The site on this HTH iclR-type domain-containing protein from Microbacteriaceae posed a problem of mixed chemistry. Its helices, strands and loops set hydrocarbon side chains among charged groups and exposed backbone, so a binder had to cover nonpolar surface without cutting polar atoms off from hydrogen-bonding partners. The binder here was a nanobody (VHH), numbered sequentially along its chain rather than by an antibody scheme. All structures and binding outcomes were computed, and none was measured.

Target sequence: MKGNELVWRALADRALEGQRTWRNVADLAYEAGVPSTTAYLALERLESNGTIDRYSRGGLAVVSIDKLLTMLCAWRNLERDTLAWTTREGIGPVLDSKLGPSALGGADAANAILKGRAVADFNEHIVYLPASVNLTTLPAGKEVRVVLMDKRAAKTWSGYSSLAQTYADLFATPGWQSSEFRKALRDSFLRDREWDQEGDVR

Starting nanobody: EVQLVESGGGLVQPGGSLRLSCTASGMTRLIREMGWYRQAPGNQRELAATILAYGATDYADSVKGRFTISRDKNTVYLQMNSLKPEDTAVYYCHLEKVTSGFIPSNYWGQGTQVTVSS

Predicted structure:
Amino acid sequence: MKGNELVWRALADRALEGQRTWRNVADLAYEAGVPSTTAYLALERLESNGTIDRYSRGGLAVVSIDKLLTMLCAWRNLERDTLAWTTREGIGPVLDSKLGPSALGGADAANAILKGRAVADFNEHIVYLPASVNLTTLPAGKEVRVVLMDKRAAKTWSGYSSLAQTYADLFATPGWQSSEFRKALRDSFLRDREWDQEGDVR
Amino acid sequence: EVQLVESGGGLVQPGGSLRLSCTASGMTRLIREMGWYRQAPGNQRELAATILAYGATDYADSVKGRFTISRDKNTVYLQMNSLKPEDTAVYYCHLEKVTSGFIPSNYWGQGTQVTVSS
Repeated sequence: MKGNELVWRALADRALEGQRTWRNVADLAYEAGVPSTTAYLALERLESNGTIDRYSRGGLAVVSIDKLLTMLCAWRNLERDTLAWTTREGIGPVLDSKLGPSALGGADAANAILKGRAVADFNEHIVYLPASVNLTTLPAGKEVRVVLMDKRAAKTWSGYSSLAQTYADLFATPGWQSSEFRKALRDSFLRDREWDQEGDVR
Repeated sequence: EVQLVESGGGLVQPGGSLRLSCTASGMTRLIREMGWYRQAPGNQRELAATILAYGATDYADSVKGRFTISRDKNTVYLQMNSLKPEDTAVYYCHLEKVTSGFIPSNYWGQGTQVTVSS
């Protein structure tokens, strides 16, 4: 992922966890794992389109999670971040390793988030692995997309990609099943935050 | 393999409280959900409470506002307040995880008896 996308995802993840405000841009840059200049540039687009408010004291707040997720979806280049395609069987030993971070994404993460609300079976899998993992022994396949896991993801994800990343990856994945999983996530967690908090039934 | 060890059941008077705990050991990566199901004699096993990987919770209507589920790493807790005789059941710890084959697998504890009687 590019530096602006890392900043936008950090904002989205924290907003979905209940933290919409930031004391300063430096704290955001540190959490996102980017230079401060990258964080300032990433925020320019968000301020200009009303996704965030900047404060005179140097802080900021996310005011539209829907706009933020829309930008993450629009920028998501899953092919650029794909390290390899492999088989279900080939990835098994890597996932069973206890020595490094890994996460499931896409429909597998959506099912972990939605439990009992999943809409379809889906056999394409996304596996996030850090750059330190040796991939040269993986058999070529079509079932498992191996995606680069950034440093913040490695620290903060608990075996599944975050709601924001899962949403963006499903948007970037072609097919009606990916669209149905993304719609289910929106309806369960994102719909009421889009329009108006008075109408929020949560 | 995942093993689930439950504790905290027992006998309590109506209006009383109990706290159940369940600790998962073994291959505990990729947990989708942990929770509690209960089964009274002659009935089917039913959901009491669940907590998902990202902290979302779901409760049976009969326990909403009285039971609270929480999770700390590989341990799930069920705080049961304002207990009623109809809460009498065997409470089973449940864990769902994804294996390396991308297939959900379900694991169950042996159950702990909760009895609410005057």

In the starting model, the nanobody's CDR1 lay along the target's loops and reached Lys115, CDR2 met Lys115 and the Tyr160 loop, and CDR3 touched Leu104 and the nearby helix and strands. Each step was made on the working design, the best one up to that point, and compared with it.

## Step 1: F102Y

F102Y, in CDR3, was predicted to be harmful. The binder's Phe102 had been nestled among target residues Arg88, Ile91, Leu95, Leu104, His125, Val127 and Val144. Tyrosine adds a hydroxyl, which may be costly in such largely nonpolar surroundings, but the variant could not be placed reliably enough to read its contacts. Phenylalanine stayed.

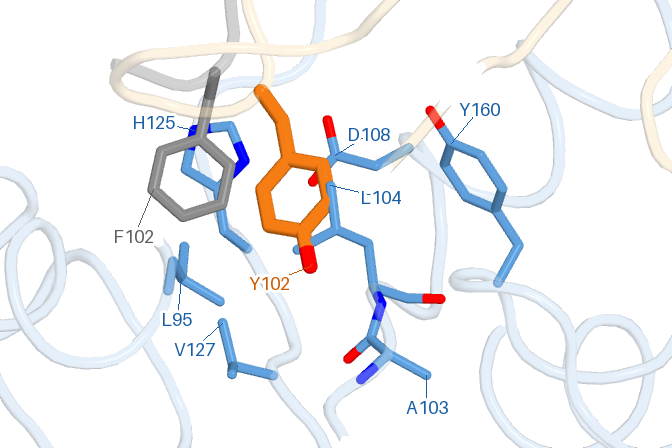
F102Y laid onto the earlier design's pose near target Leu95, Leu104, His125 and Val127, with the old side chain gray, the new one orange and target residues blue. In every panel, a dashed line is a polar contact in that particular model; a bond that most other predictions lack is treated as absent in the text.

## Step 2: E33P

The CDR1 substitution E33P was inferior by the score and was dropped. The binder's Glu33 had formed a salt bridge with the target's Lys115. Proline removes that charge and also constrains the backbone. Either could have mattered, and the variant's position on the target was too uncertain to tell them apart.

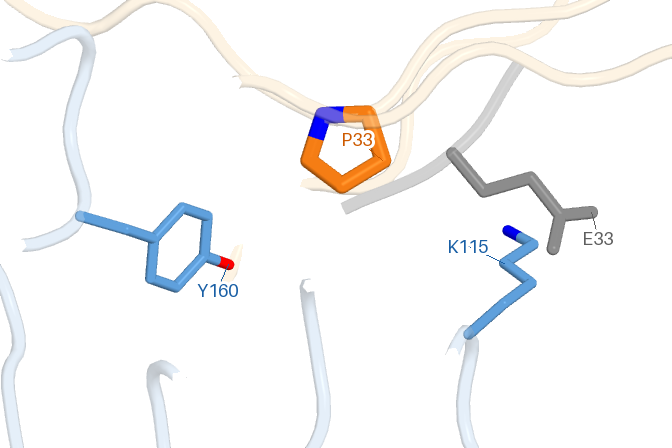
E33P, shown with target Lys115 and Tyr160.

## Step 3: G26T

G26T, also in CDR1, was expected to hurt. The binder's Gly26 had no consistent contact with the target, and the variant gave no trustworthy binding geometry, so contacts did not explain the result. Glycine may permit a loop shape that branched threonine resists, and it was retained.

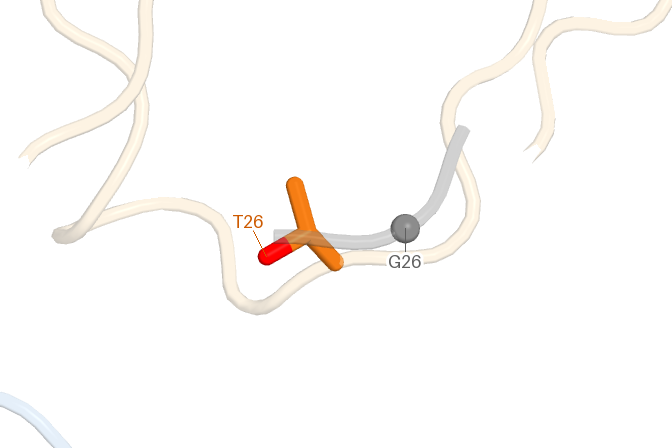
G26T, with no target residue close enough to be drawn.

## Step 4: V98T

Making V98T in CDR3 was predicted to stabilize the complex greatly. Threonine has nearly the shape of valine, with a hydroxyl in place of one methyl. It preserved the contact with the target's Leu104 and added a hydrogen bond to the target's Tyr160, which suggested that this spot on the edge of a nonpolar patch had room for a polar partner.

Elsewhere, the binder's Ser100 gained contact with target Leu95 and a hydrogen bond to Asp96, while the binder's Tyr54 bonded to the backbone of target Ser162. The variant became the working design.

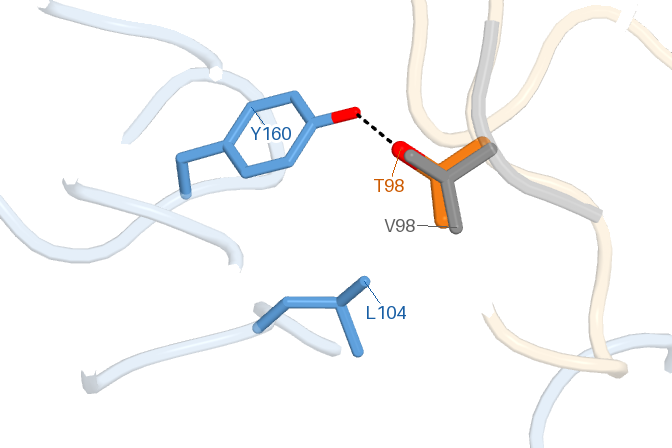
V98T beside target Leu104 and Tyr160.

## Step 5: L30F

L30F, in CDR1, was predicted to be advantageous. Leucine had touched the target's Leu104 and Gly159 and made a hydrogen bond from its own backbone to Tyr160. Phenylalanine kept all of this and extended its contacts to target Leu95, Ser102, Ala103 and Tyr160. The broad ring probably filled space that leucine had left open, and it was carried forward.

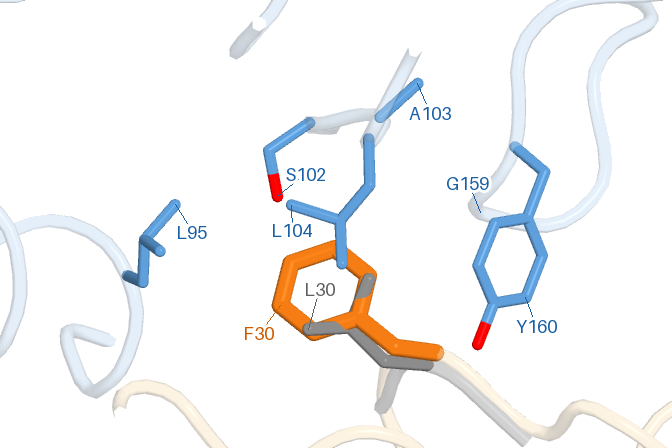
L30F among target Leu95, Ser102, Ala103, Leu104, Gly159 and Tyr160.

## Step 6: T50Q and G101W

Together, T50Q in CDR2 and G101W in CDR3 were predicted to be tolerated, with no clear gain. The binder's residue 50 only grazed target Lys115 in either form. Its Gly101 had made a backbone hydrogen bond to target Arg88, whereas tryptophan rested against Arg88 and Glu89. The binder's Tyr54 also picked up target Ile113. The added surface may merely have offset the lost bond, and neither substitution was kept.

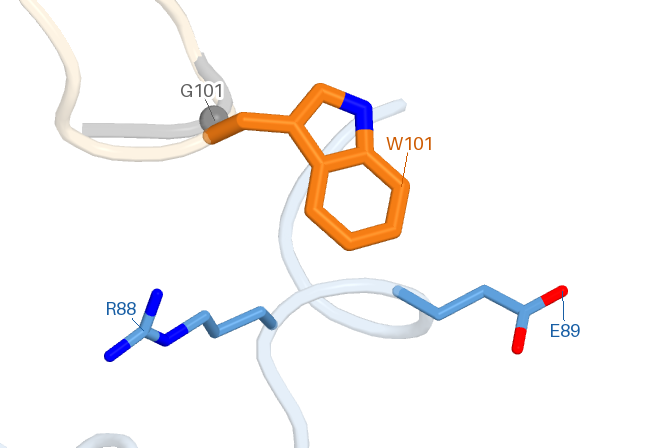
G101W next to target Arg88 and Glu89.

## Step 7: R29L and S100N

The pairing of R29L in CDR1 with S100N in CDR3 was predicted to be damaging and was discarded. The binder's Arg29 had hydrogen-bonded to the target's Ser102 and to the backbone of its Leu95, Ser97 and Gly100. Leucine, whose side chain cannot donate such bonds, only brushed Leu95 and Ser102.

The binder's Asn100 reproduced serine's contacts with target Gly92, Leu95 and Asp96, although its Phe102 lost touch with Leu95. Loss of the arginine was the likelier cause, but it was not tested alone.

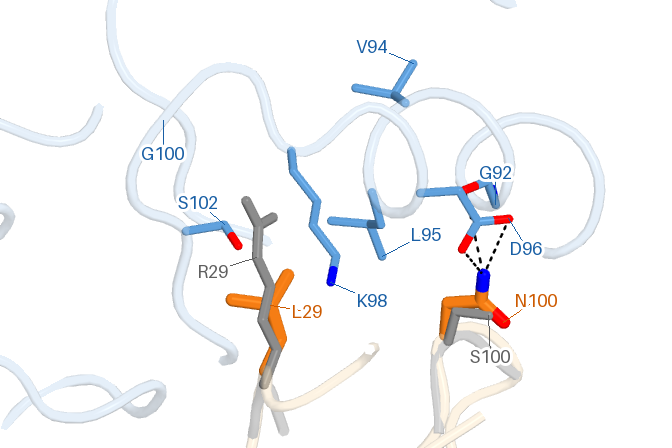
R29L and S100N near target Gly92, Leu95, Asp96, Gly100 and Ser102.

## Step 8: I103Y

With I103Y in CDR3, the score was essentially unchanged. Isoleucine and tyrosine each made only glancing contact with the target's Arg88, and the binder's Tyr54 again gained target Ile113. The position seemed too peripheral for a ring to matter, so isoleucine remained.

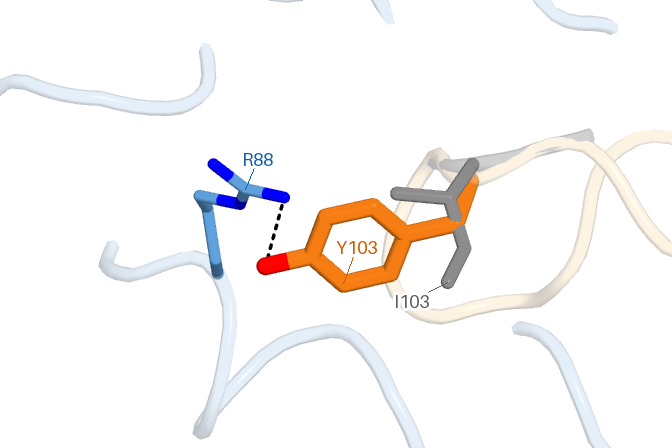
I103Y near target Arg88.

## Step 9: F102Y

Tried on the present working design, F102Y was predicted to destabilize the complex severely. Tyrosine still touched the target's Arg88, Ile91 and His125 and newly met Asp108, but it lost Leu95, Leu104, Val127 and Val144. The hydroxyl probably kept the ring from seating against those hydrocarbon side chains.

The disturbance spread, as the binder's Phe30, Arg32 and Tyr54 lost contact with target Ser102, Tyr160 and Ser161, respectively, though Tyr54 gained Ile113. The substitution was rejected.

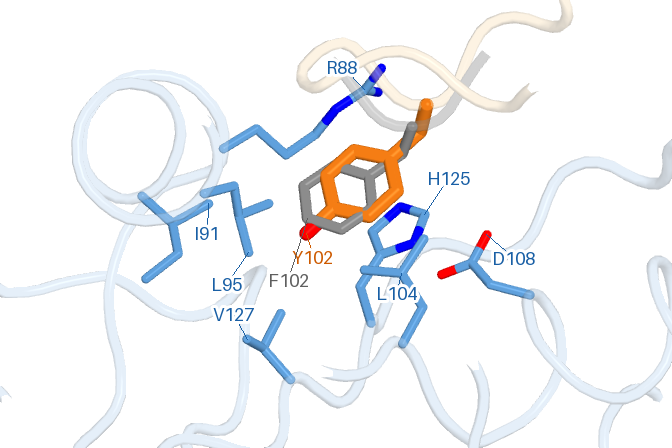
F102Y among target Arg88, Ile91, Leu95, Leu104, Asp108, His125 and Val127.

## Step 10: Y54N

Y54N, in CDR2, was predicted to be harmless but no improvement. Tyrosine had lain against the target's Trp157, Tyr160, Ser161 and Ser162, with hydrogen bonds to the backbone of Ser158 and Tyr160. Asparagine had only a faint contact with target Ile113. The contacts did not explain why so large a loss cost so little, and the working design kept its tyrosine.

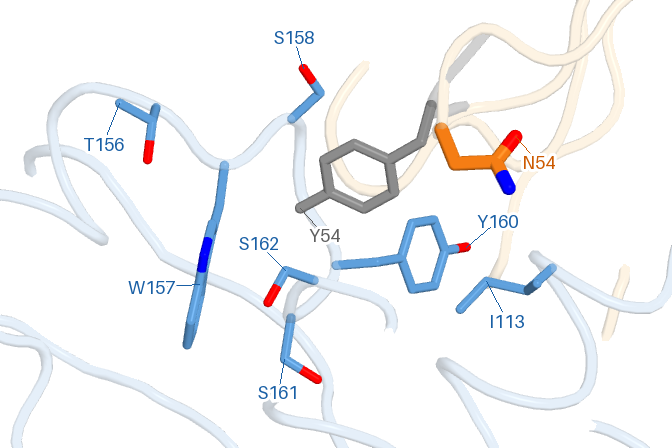
Y54N with target Ile113, Trp157, Ser158, Tyr160, Ser161 and Ser162.

## Step 11: L52N and Y54W

Two CDR2 substitutions, L52N and Y54W, were jointly superior by the score. The binder's Leu52 had leaned on target Lys115, while asparagine found no stable partner. Tryptophan sat differently from tyrosine, leaving the target's Trp157 to cover Ala109, Ala112 and Ile113 on a helix. It still touched Tyr160 and Ser162, and its hydrogen bond now went to the backbone of Ser161.

Covering that nonpolar helix face may have helped, as may removing a leucine from beside a charged residue, but the credit could not be divided. Both entered the working design.

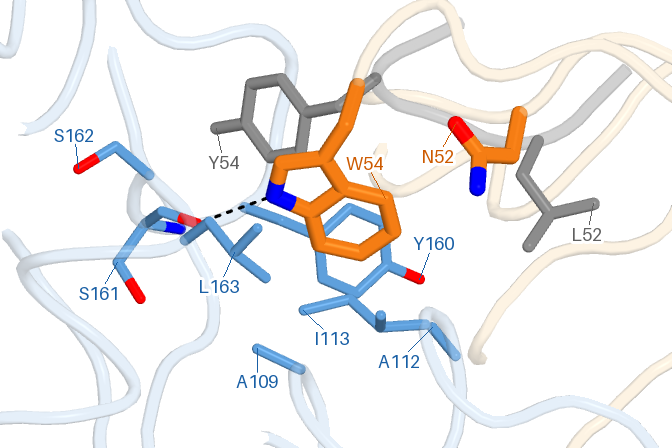
Y54W and L52N, shown with target Ala109, Ala112, Ile113, Tyr160, Ser161 and Ser162.

## Step 12: F30I

The CDR1 substitution F30I was expected to hurt badly. Isoleucine kept the target's Leu104, Gly159 and Tyr160 but gave up Leu95, Ser102 and Ala103, along with the backbone hydrogen bond that both leucine and phenylalanine had made. The binder's Arg29 also lost contact with target Leu99, and its Ser100 with target Leu95. Nonpolar character alone seemed insufficient, since isoleucine lacks the ring's reach and branches close to the backbone. Phenylalanine was retained.

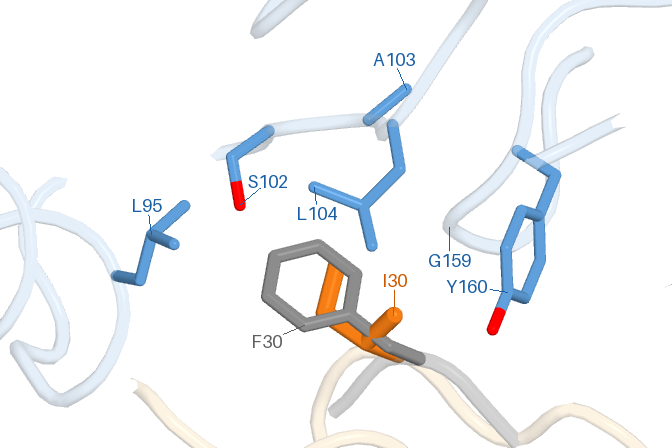
F30I among target Leu95, Ser102, Ala103, Leu104, Gly159 and Tyr160.

## Step 13: R32V

R32V, in CDR1, was predicted to be tolerated, scoring about level with the working design. Valine maintained arginine's contacts with the target's Ala112 and Tyr160 but not its hydrogen bond to the backbone of Asn111, and the binder's Phe102 slipped away from target Leu95. The hydrocarbon part of the arginine may have been doing most of its work. Valine was not adopted.

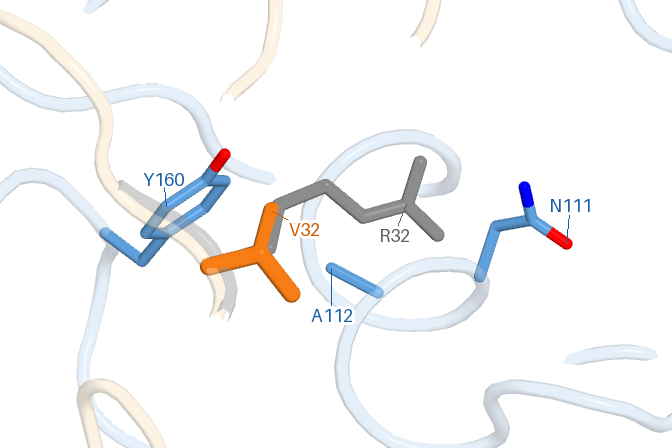
R32V beside target Asn111, Ala112 and Tyr160.

## Step 14: F102I

F102I, in CDR3, was far inferior by the score and was set aside. Of phenylalanine's partners on the target, isoleucine reached only His125. The binder's Arg29 lost its hold on target Leu99 and its Glu33 lost the salt bridge to target Lys115, although Thr57 of the binder gained a backbone hydrogen bond to that lysine. Read alongside the tyrosine results, this suggested a pocket that needs both the shape of a ring and a nonpolar tip.

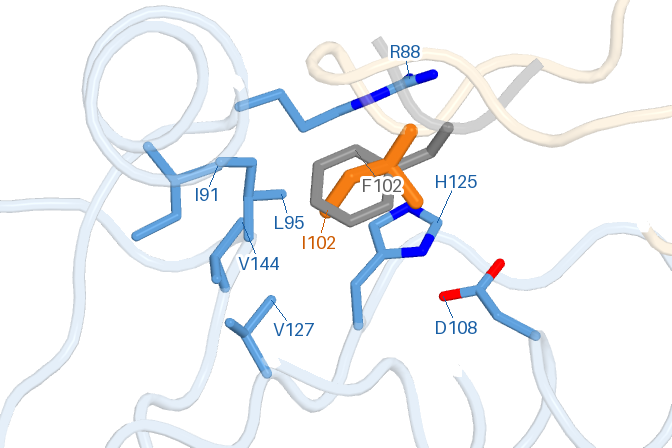
F102I with target Arg88, Ile91, Leu95, His125, Val127 and Val144.

## Step 15: S100V

S100V, in CDR3, was expected neither to help nor to hurt. Valine lay against the target's Leu95 and Asp96, giving up serine's contact with Gly92 and its hydrogen bond to Asp96. The binder's Arg29 and Phe102 lost contact with target Leu99 and Leu95, respectively. The hydrogen bond therefore looked replaceable, but serine stayed.

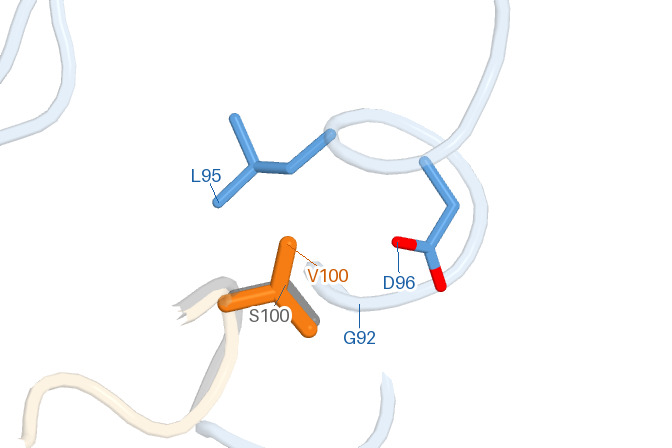
S100V near target Gly92, Leu95 and Asp96.

## Step 16: W54Y and A56I

Combining W54Y and A56I in CDR2 was predicted to be harmless, with no advantage. Tyrosine held all of tryptophan's target contacts except Ala109, and isoleucine reached the target's Phe189 where alanine had no regular partner. The binder's Asn52 gained hydrogen bonds to the backbone of target Ala112 and Ile113, and its Arg32 settled against Asn111, but its Arg29 let go of Leu99. Gains and losses may have balanced, and the pair was not carried forward.

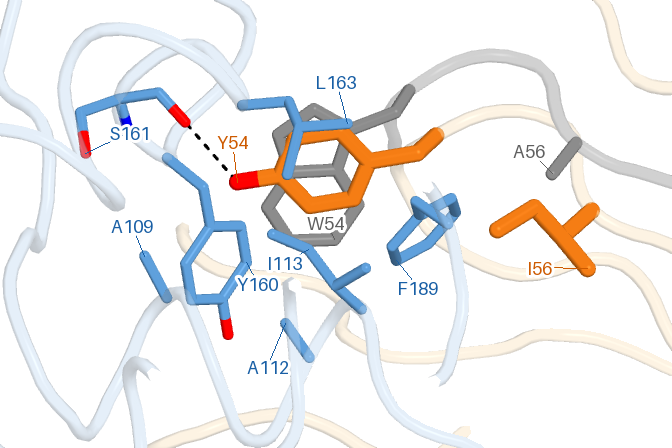
W54Y and A56I with target Ala109, Ala112, Ile113, Tyr160, Ser161 and Phe189.

## The resulting design and the target's preferences

The best design came from step 11 and carried L30F, L52N, Y54W and V98T. It was far superior to the start by the score, and its interface was predicted with confidence.

Final nanobody: EVQLVESGGGLVQPGGSLRLSCTASGMTRFIREMGWYRQAPGNQRELAATINAWGATDYADSVKGRFTISRDKNTVYLQMNSLKPEDTAVYYCHLEKTTSGFIPSNYWGQGTQVTVSS

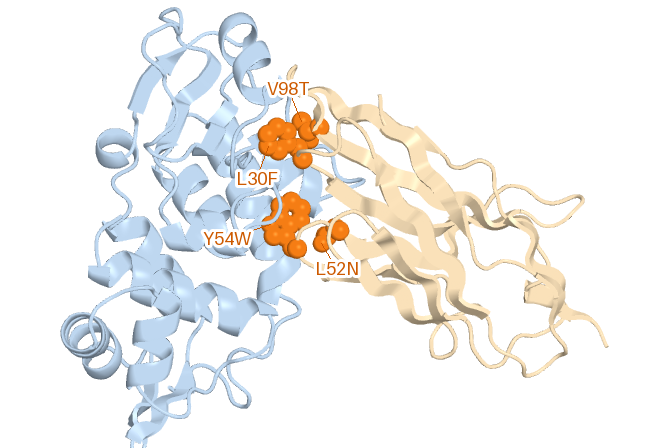
The whole final complex, with the target pale blue, the binder pale orange and side chains that differ from the start shown as orange spheres.

The predictions favored an interface built on two binder phenylalanines and a threonine, all touching the target's Leu104. Phe102 filled the pocket lined by target Ile91, Leu95, Val127 and Val144, while Phe30 spanned target Leu95 to Tyr160. Thr98 supplied a small side chain able to hydrogen-bond to that tyrosine.

Around this core, the models supported keeping the binder's Arg29 against the target's loop backbone and its Glu33 opposite Lys115, though neither side chain's contribution was cleanly isolated. Trp54 with Asn52 was favored as a pair, without evidence that tryptophan itself was required. Binder positions 32, 50, 54, 56, 100, 101 and 103 accepted alternatives, some only as tested in pairs, and extra contacts there did not reliably improve predicted binding.

The predictions argued most strongly against tyrosine at binder position 102 and isoleucine in place of either phenylalanine. They also disfavored proline at 33 and threonine at 26, where the reasons remained uncertain.